The binder covered a patch built mostly of strands, with a few loop residues, where aromatic side chains lay among polar and charged ones. The target was the MoaF-like domain-containing protein from Ascovirus (the sequence may be one domain of it), and the binder was a 113-residue nanobody. All structures and outcomes here were predicted by a model, with no experiment to confirm them.

Target: MTSSIKYPLKSATIQYSTDTFFNLKRVNFNHITINGFCNGKAYTETVQFSYKAISESVFMLWWYEYKTARTVTSVHDITNKRSYVNIFDRNSSVLYHLEGRIDEMDVSYEN

Starting nanobody: DVQLVESGGGLVQPGGSLRLSCAASESYLIGRTVAWYRQGPGEQRELVAVILASGTLVYADSVKGRFTISRDNAKNMVYLLMSNLRPEDTAVYYCNRIGGEPWGQGTQVTVSS

Computed backbone of the complex, before any changes:
Amino acid sequence: MTSSIKYPLKSATIQYSTDTFFNLKRVNFNHITINGFCNGKAYTETVQFSYKAISESVFMLWWYEYKTARTVTSVHDITNKRSYVNIFDRNSSVLYHLEGRIDEMDVSYEN
Amino acid sequence: DVQLVESGGGLVQPGGSLRLSCAASESYLIGRTVAWYRQGPGEQRELVAVILASGTLVYADSVKGRFTISRDNAKNMVYLLMSNLRPEDTAVYYCNRIGGEPWGQGTQVTVSS
Repeated sequence: MTSSIKYPLKSATIQYSTDTFFNLKRVNFNHITINGFCNGKAYTETVQFSYKAISESVFMLWWYEYKTARTVTSVHDITNKRSYVNIFDRNSSVLYHLEGRIDEMDVSYEN
Repeated sequence: DVQLVESGGGLVQPGGSLRLSCAASESYLIGRTVAWYRQGPGEQRELVAVILASGTLVYADSVKGRFTISRDNAKNMVYLLMSNLRPEDTAVYYCNRIGGEPWGQGTQVTVSS
């Protein structure tokens, strides 16, 4: 059975380490604003994102961050409140893998 | 409308300390991830300290070990204790929940000899 399952969160705050966390705030159907710390440095950018439902509660999201030249693929496991993210930093050519806890969520049923 | 009021700023010598306070109307900050930001002249607001909804504290490298964010749920207040202040800490300081839309007027911190 094929379902058009929508990504349910208007906002999610995810902590990966003591110096890395991000808040993702949905600003429309295909844009999020990212706010947080990466390795102790503040970061904010609004990006166009895409997503795919893996299941009713697991979603893959991906986007490009122009300010930092990073390609991001993130998996959100809503039921277990976990996030798994790969970040490729084009400037350094380093691939980062981070695992984190979704610390705070706001649900949206219409966007 | 939600109102945010920052207070406690002032003029201080290098090495000094200040405690900033953040109050919001209603329950705007309760149970939420709350942050202090700062904005220098001609700059964008930047995060400096965060208290996550879980209670975990996160700091920018530039203030780690010198600033402490805390909250008092009984008083509905969030605080920023700043110690060992440096001239580069000079800025207008703002509080808000992460991703929040309304902003207060901020409180000016000036570190000068």

Residues are numbered sequentially along each chain, not by an antibody scheme. Each candidate made one edit to the current lead, the best-ranked design so far, which at first was the starting nanobody.

## Candidate 1: L52I

The binder's Leu52, in CDR2, rested against the target's Gln15 and Phe21. Changing it to isoleucine gave a predicted loss, and the edit was dropped. Ile52 kept both contacts and also reached the target's Asp103. Branching nearer the backbone may have fitted less well, though the contacts alone did not explain the loss.

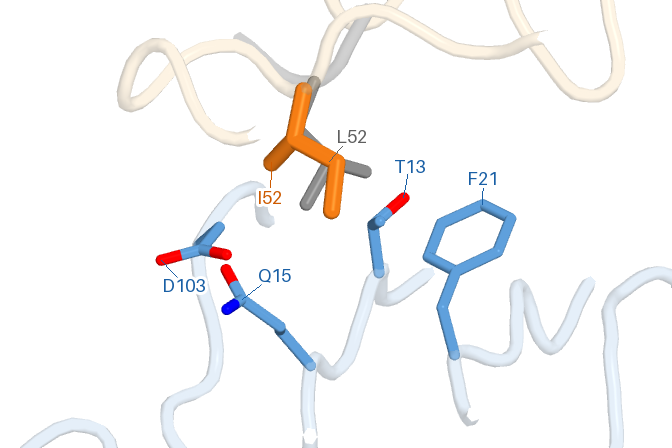
L52I, with the old side chain in gray, the new one in orange and the target's Thr13, Gln15, Phe21 and Asp103 in blue. These views use one predicted model apiece and draw its polar contacts as dashes; the text counts only contacts that most of the models share.

## Candidate 2: E101G

Glu101 in CDR3 formed a salt bridge with the target's Lys25. With glycine there, computed binding held steady, and the lead was unchanged. Gly101 only grazed the lysine, so this particular bridge seemed to contribute little.

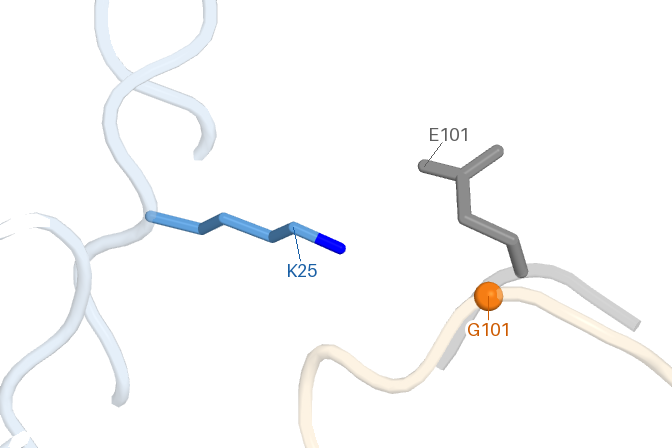
E101G beside the target's Lys25.

## Candidate 3: Y59A

Tyr59 in CDR2 only brushed the target's Phe37 and Gly40. The alanine version ranked about the same and was not kept. Ala59 made equally faint contact, while the binder's Val58 slipped off the target's Asp19. The tyrosine ring apparently did little at the interface.

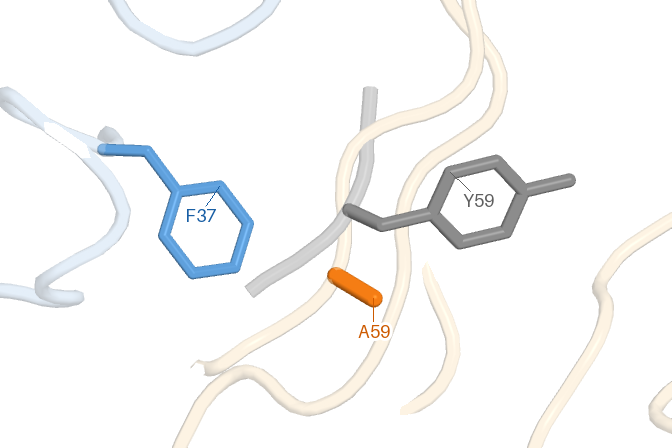
Y59A near the target's Phe37.

## Candidate 4: A53L

This edit enlarged CDR2's Ala53, which sat against the target's Glu104, to leucine. There was no predicted gain or loss, so alanine stayed. Leu53 touched the target's Asp103 as well, but a greasy side chain probably had little to gain from acidic neighbors.

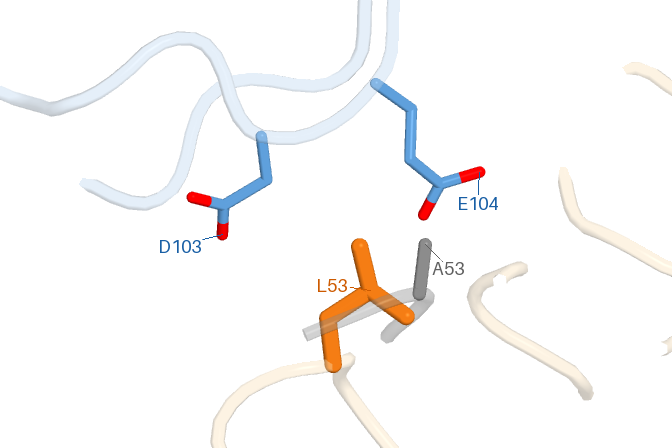
A53L with the target's Asp103 and Glu104.

## Candidate 5: G100E

Gly100 in CDR3 had no consistent contact with the target. Glutamate in its place made a better predicted binder, which became the current lead. Glu100 formed a salt bridge with the target's Lys25, the likely source of the gain. It came despite lost packing elsewhere: the binder's Leu47, Val50 and Val58 moved off the target's Gly36, Phe37 and Asp19, respectively.

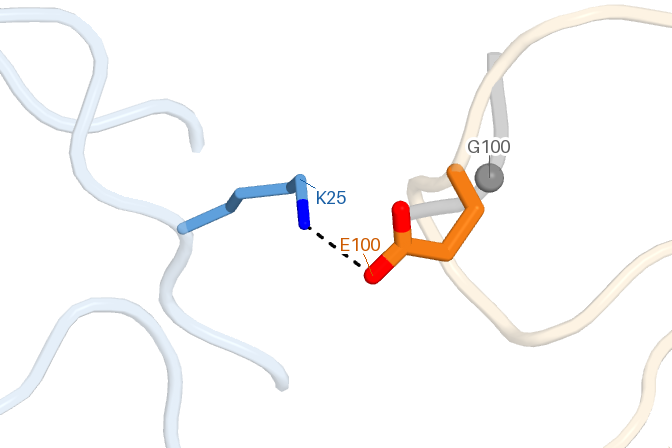
G100E beside the target's Lys25.

## Candidate 6: G31H

Gly31 in CDR1 made only glancing contact with the target's Glu104. Histidine left the design about as likely to bind, by the model, and was not adopted. His31 stayed just as peripheral. The binder's Leu47 and Val50 regained the target's Gly36 and Phe37, and its Ala53 made a backbone hydrogen bond to the target's Asp103, all without net benefit.

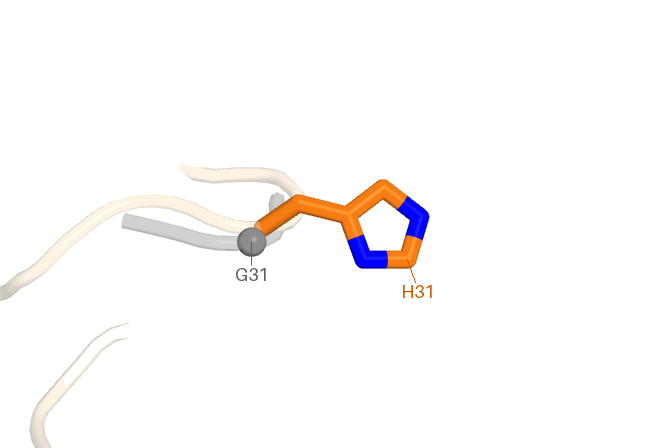
G31H, with no target residue close enough to be drawn.

## Candidate 7: I98L

CDR3's Ile98 lay against the target's Phe21, Asn23 and Asn35. Leucine ranked level with it, so Ile98 remained. Leu98 still covered Phe21 and Asn23, and now met Asn35 through a backbone hydrogen bond. Either isomer seemed able to fill this spot.

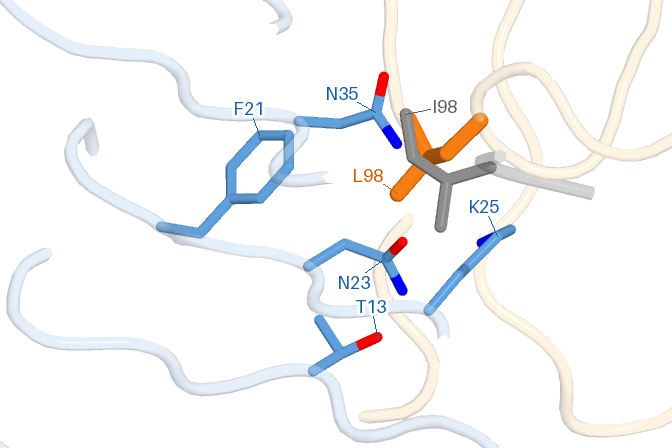
I98L among the target's Thr13, Phe21, Asn23, Lys25 and Asn35.

## Candidate 8: G99P

Gly99 in CDR3 skimmed the target's Asn23, Lys25 and Asn35. Proline brought a large predicted loss and was discarded. Pro99 pressed against Asn23 and Lys25, but the salt bridge from the binder's Glu100 to Lys25 disappeared. Proline restricts the backbone and has no amide hydrogen, so it may have denied the loop the shape that placed the glutamate.

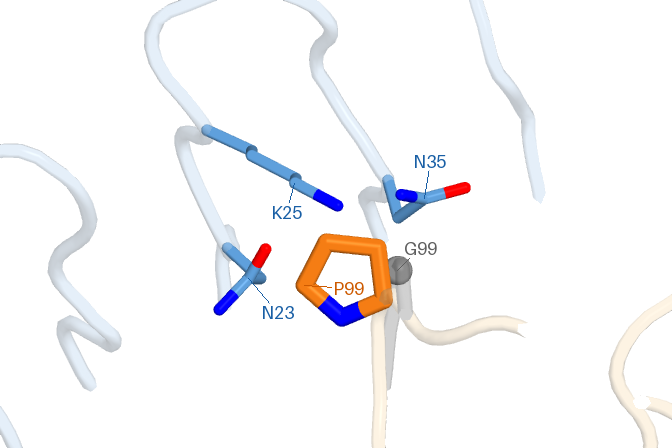
G99P with the target's Asn23, Lys25 and Asn35.

## Candidate 9: S54N

Ser54 in CDR2 was hydrogen-bonded to the target's Gln15. Computed binding was essentially unchanged with asparagine, and the lead kept serine. Asn54 preserved the bond, suggesting that either small polar side chain would serve. The binder's Thr56 lost its own bond to Gln15, while its Leu47 picked up the target's Asn35 and Gly36, and its Val50 the target's Phe37.

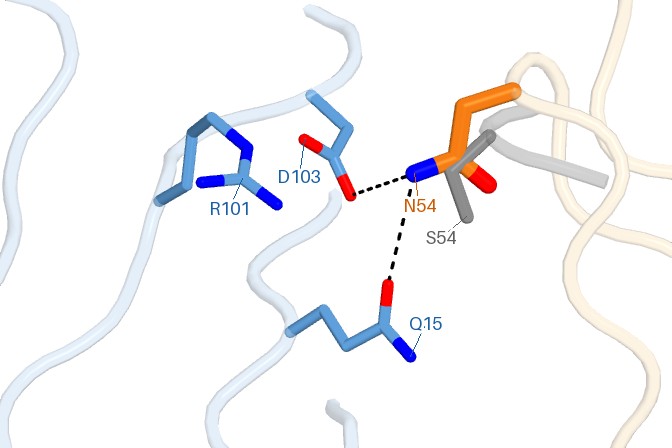
S54N with the target's Gln15, Arg101 and Asp103.

## Candidate 10: V50Y

Val50 in CDR2 sat on the target's Phe21. A tyrosine there made the design far less likely to bind, by the model, and valine stayed. Tyr50 still touched Phe21 but found no new partner. The ring was probably too bulky for the space between the two proteins.

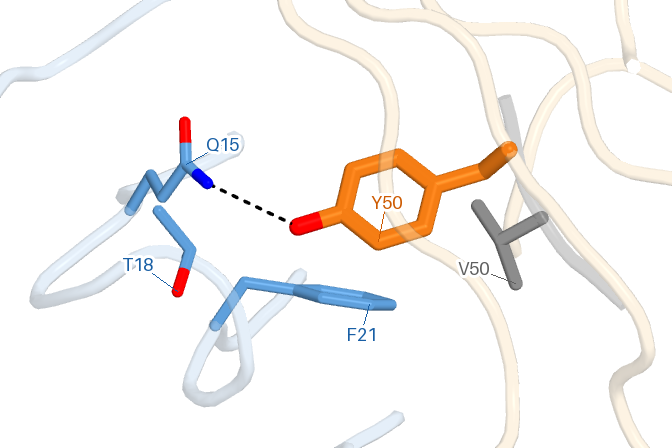
V50Y with the target's Gln15, Thr18 and Phe21.

## Candidate 11: V58F

Val58 in CDR2 leaned on the target's Phe21 and Phe37. When it became phenylalanine, computed binding went up, and this design took over as the current lead, with Glu100 carried along. Phe58 kept both aromatic partners and extended over the target's Thr18, Asp19 and Thr20, plausibly covering surface that valine had left open. In the binder's framework, Leu47 regained the target's Gly36, and Asp61 formed a salt bridge with the target's Lys41.

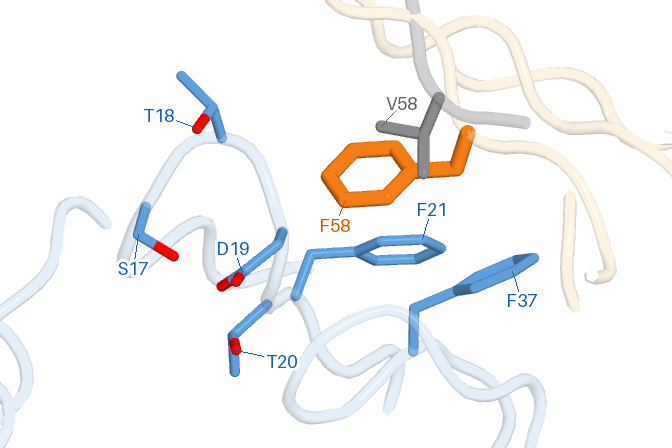
V58F with the target's Ser17 through Phe21, and Phe37.

## Candidate 12: L52Y

Leu52, still against the target's Gln15 and Phe21, was changed to tyrosine. The result was a much poorer predicted binder and was set aside. The model could not place it on the target with confidence, so no new contacts could be read. Crowding by the larger ring was a possible cause.

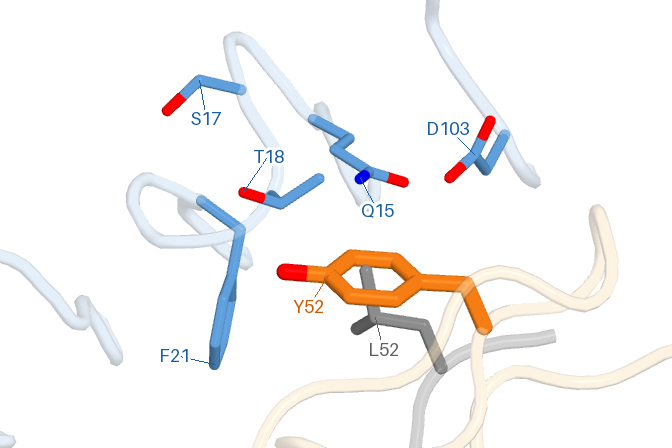
L52Y with the target's Gln15, Ser17, Thr18, Phe21 and Asp103.

## Candidate 13: R32N

Arg32 in CDR1 made salt bridges to the target's Glu104 and Asp106. Asparagine ranked worse, so arginine was retained. Short and neutral, Asn32 hardly reached Glu104, and losing the charge pairing probably explained the drop. An unfavorable approach between the binder's Glu100 and the target's Asp106 also went away, but that did not compensate.

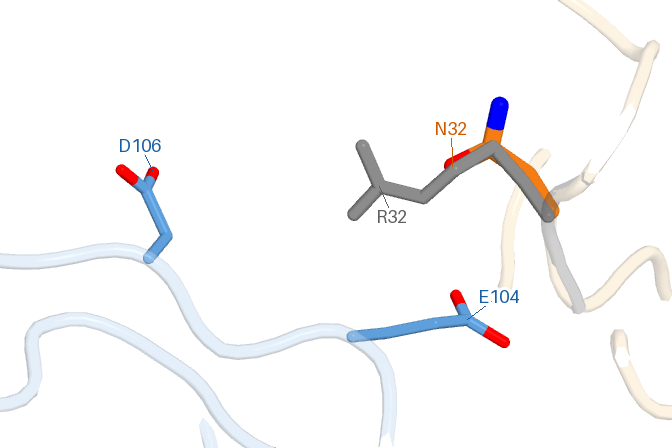
R32N facing the target's Glu104 and Asp106.

## Candidate 14: L52S

Here serine replaced Leu52, the binder residue packed against the target's Gln15 and Phe21. Computed binding went down, and leucine stayed. Ser52 left Phe21 and scarcely touched Gln15. The binder's Thr33 moved onto Phe21, while its Asp61 lost the bridge to the target's Lys41. Given the isoleucine and tyrosine results, the position seemed to need leucine's shape as well as its size and nonpolar character.

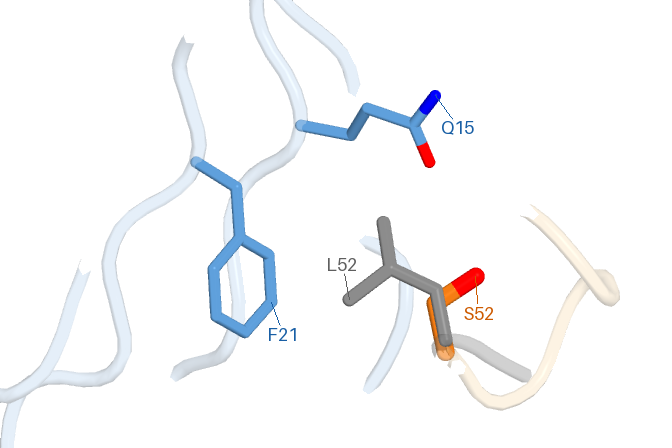
L52S with the target's Gln15 and Phe21.

## Candidate 15: Y59F

This edit removed the hydroxyl from the binder's Tyr59, which lightly touched the target's Phe37 and Gly40. The candidate ranked alongside the current lead and did not replace it. Phe59 was just as marginal, and the binder's Ala53 lost contact with the target's Glu104. As with alanine earlier, the side chain at 59 appeared to matter little.

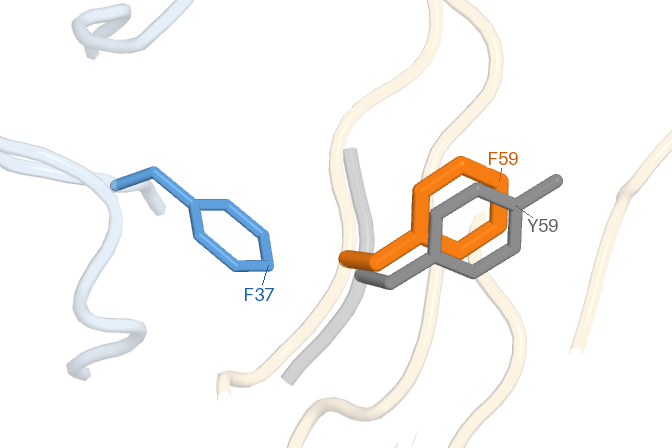
Y59F near the target's Phe37.

## Candidate 16: V50M

In the current lead, the binder's Val50 touched both Phe21 and Phe37 of the target. Methionine produced a large predicted loss and was rejected. Met50 held only Phe21, and the binder's Leu47, Ala53 and Asp61 lost the target's Gly36, Glu104 and Lys41, respectively. With even a flexible side chain failing, the likely problem was size: a longer residue here may have shifted the nanobody out of position.

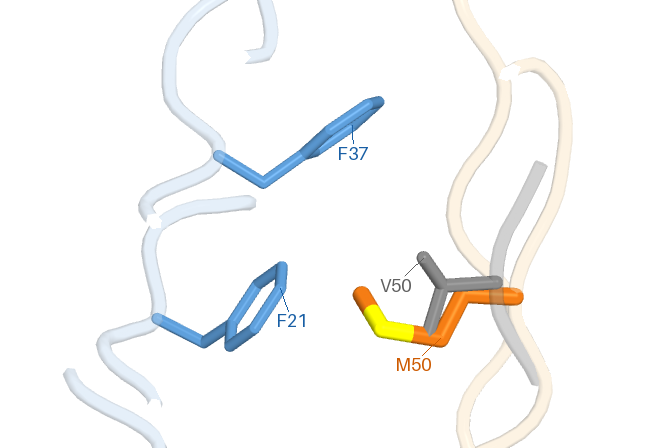
V50M with the target's Phe21 and Phe37.

## Candidate 17: F58T

The binder's Phe58 spanned the target's Thr18 through Phe21, along with Phe37. With threonine the design was less likely to bind, by the model, so Phe58 remained. Thr58 kept both aromatic partners and hydrogen-bonded to the backbone of Thr18, but gave up the packing along Thr18, Asp19 and Thr20. Threonine is close to valine in size, so this supported the idea that the ring's reach was what helped.

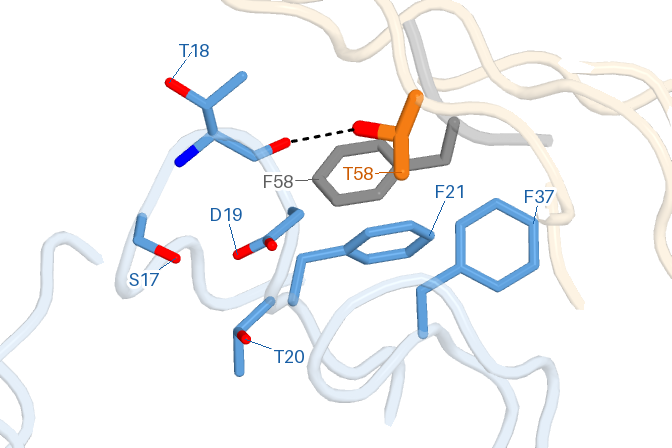
F58T with the target's Ser17 through Phe21, and Phe37.

## Candidate 18: G99P

Proline was now tried in the lead carrying Phe58, where the binder's Gly99 still only grazed the target's Asn23, Lys25 and Asn35. This gave a poorer predicted binder, though by less than before, and glycine stayed. Pro99 lay against the target's Ser11 and Lys25, and the binder's Ile98 came off Asn35. The binder's Glu100 moved away from the target's Asp106 and hydrogen-bonded to Asn35, but again lost its bridge to Lys25, consistent with proline reshaping the loop.

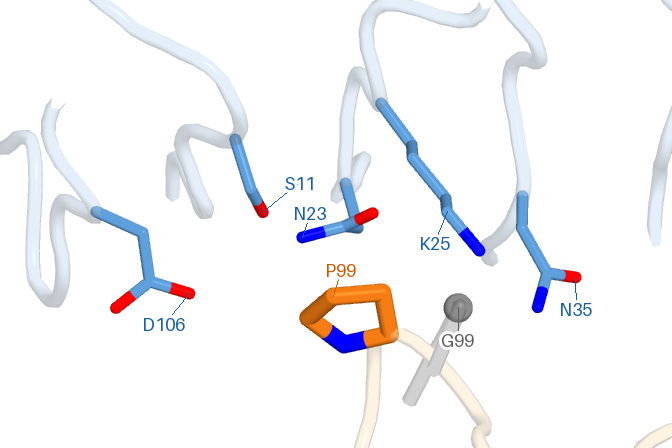
G99P with the target's Ser11, Asn23, Lys25, Asn35 and Asp106.

## Candidate 19: G31N

The binder's Gly31, at the fringe of the target's Glu104, was changed to asparagine. Computed binding stayed about level, and the edit was not kept. Like histidine, Asn31 made almost no contact. The bridge from the binder's Asp61 to the target's Lys41 vanished without evident cost.

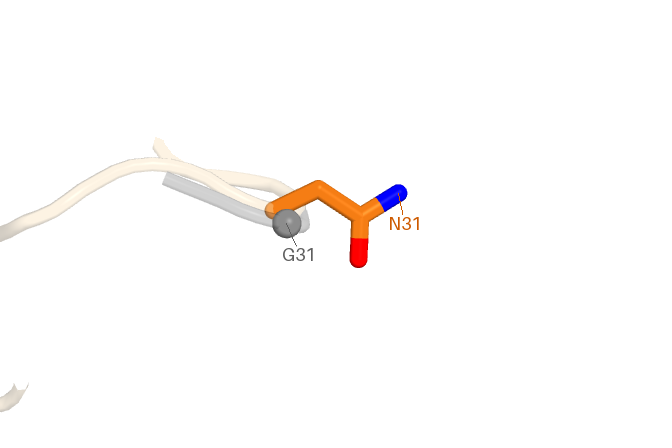
G31N, with no target residue near enough to be shown.

## What the predictions favored

The best design overall was candidate 11, carrying G100E and V58F. It ranked far better than the starting nanobody, and its interface was predicted with confidence.

Final nanobody: DVQLVESGGGLVQPGGSLRLSCAASESYLIGRTVAWYRQGPGEQRELVAVILASGTLFYADSVKGRFTISRDNAKNMVYLLMSNLRPEDTAVYYCNRIGEEPWGQGTQVTVSS

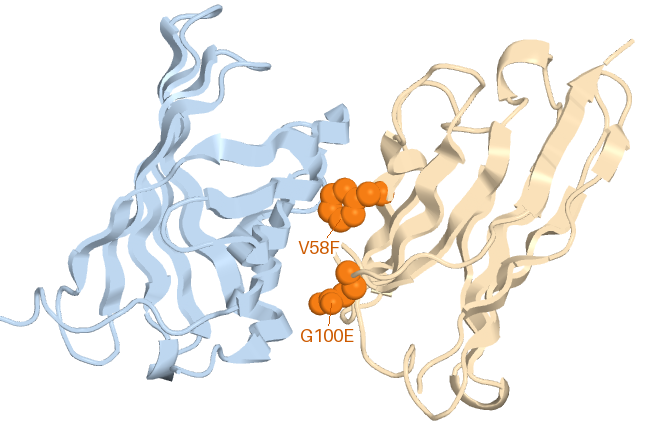
The whole final complex, with the target in pale blue, the binder in pale orange and the side chains that differ from the start as orange spheres.

The predictions favored a closely fitted nonpolar center over the target's Phe21 and Phe37. On the binder, that meant a small valine at 50, leucine at 52, isoleucine or leucine at 98, and a phenylalanine at 58 reaching across to the target's Thr18 through Thr20. The binder's Leu47 also covered Phe37, but was never varied.

Around that center, they favored complementary charges: the binder's Arg32 against the target's Glu104 and Asp106, and its Glu100 against the target's Lys25, with a flexible Gly99 next door. Serine or asparagine at binder position 54 suited the target's Gln15. Hydrogen bonds from the binder's Thr33 to Glu104 and Thr56 to Gln15 completed the rim, though neither residue was edited. Binder positions 31, 53, 59 and 101 tolerated the edits tried.

By these predictions, the binder changes to avoid were extra bulk at 50, departures from leucine at 52, a small residue at 58, proline at 99 and loss of the positive charge at 32.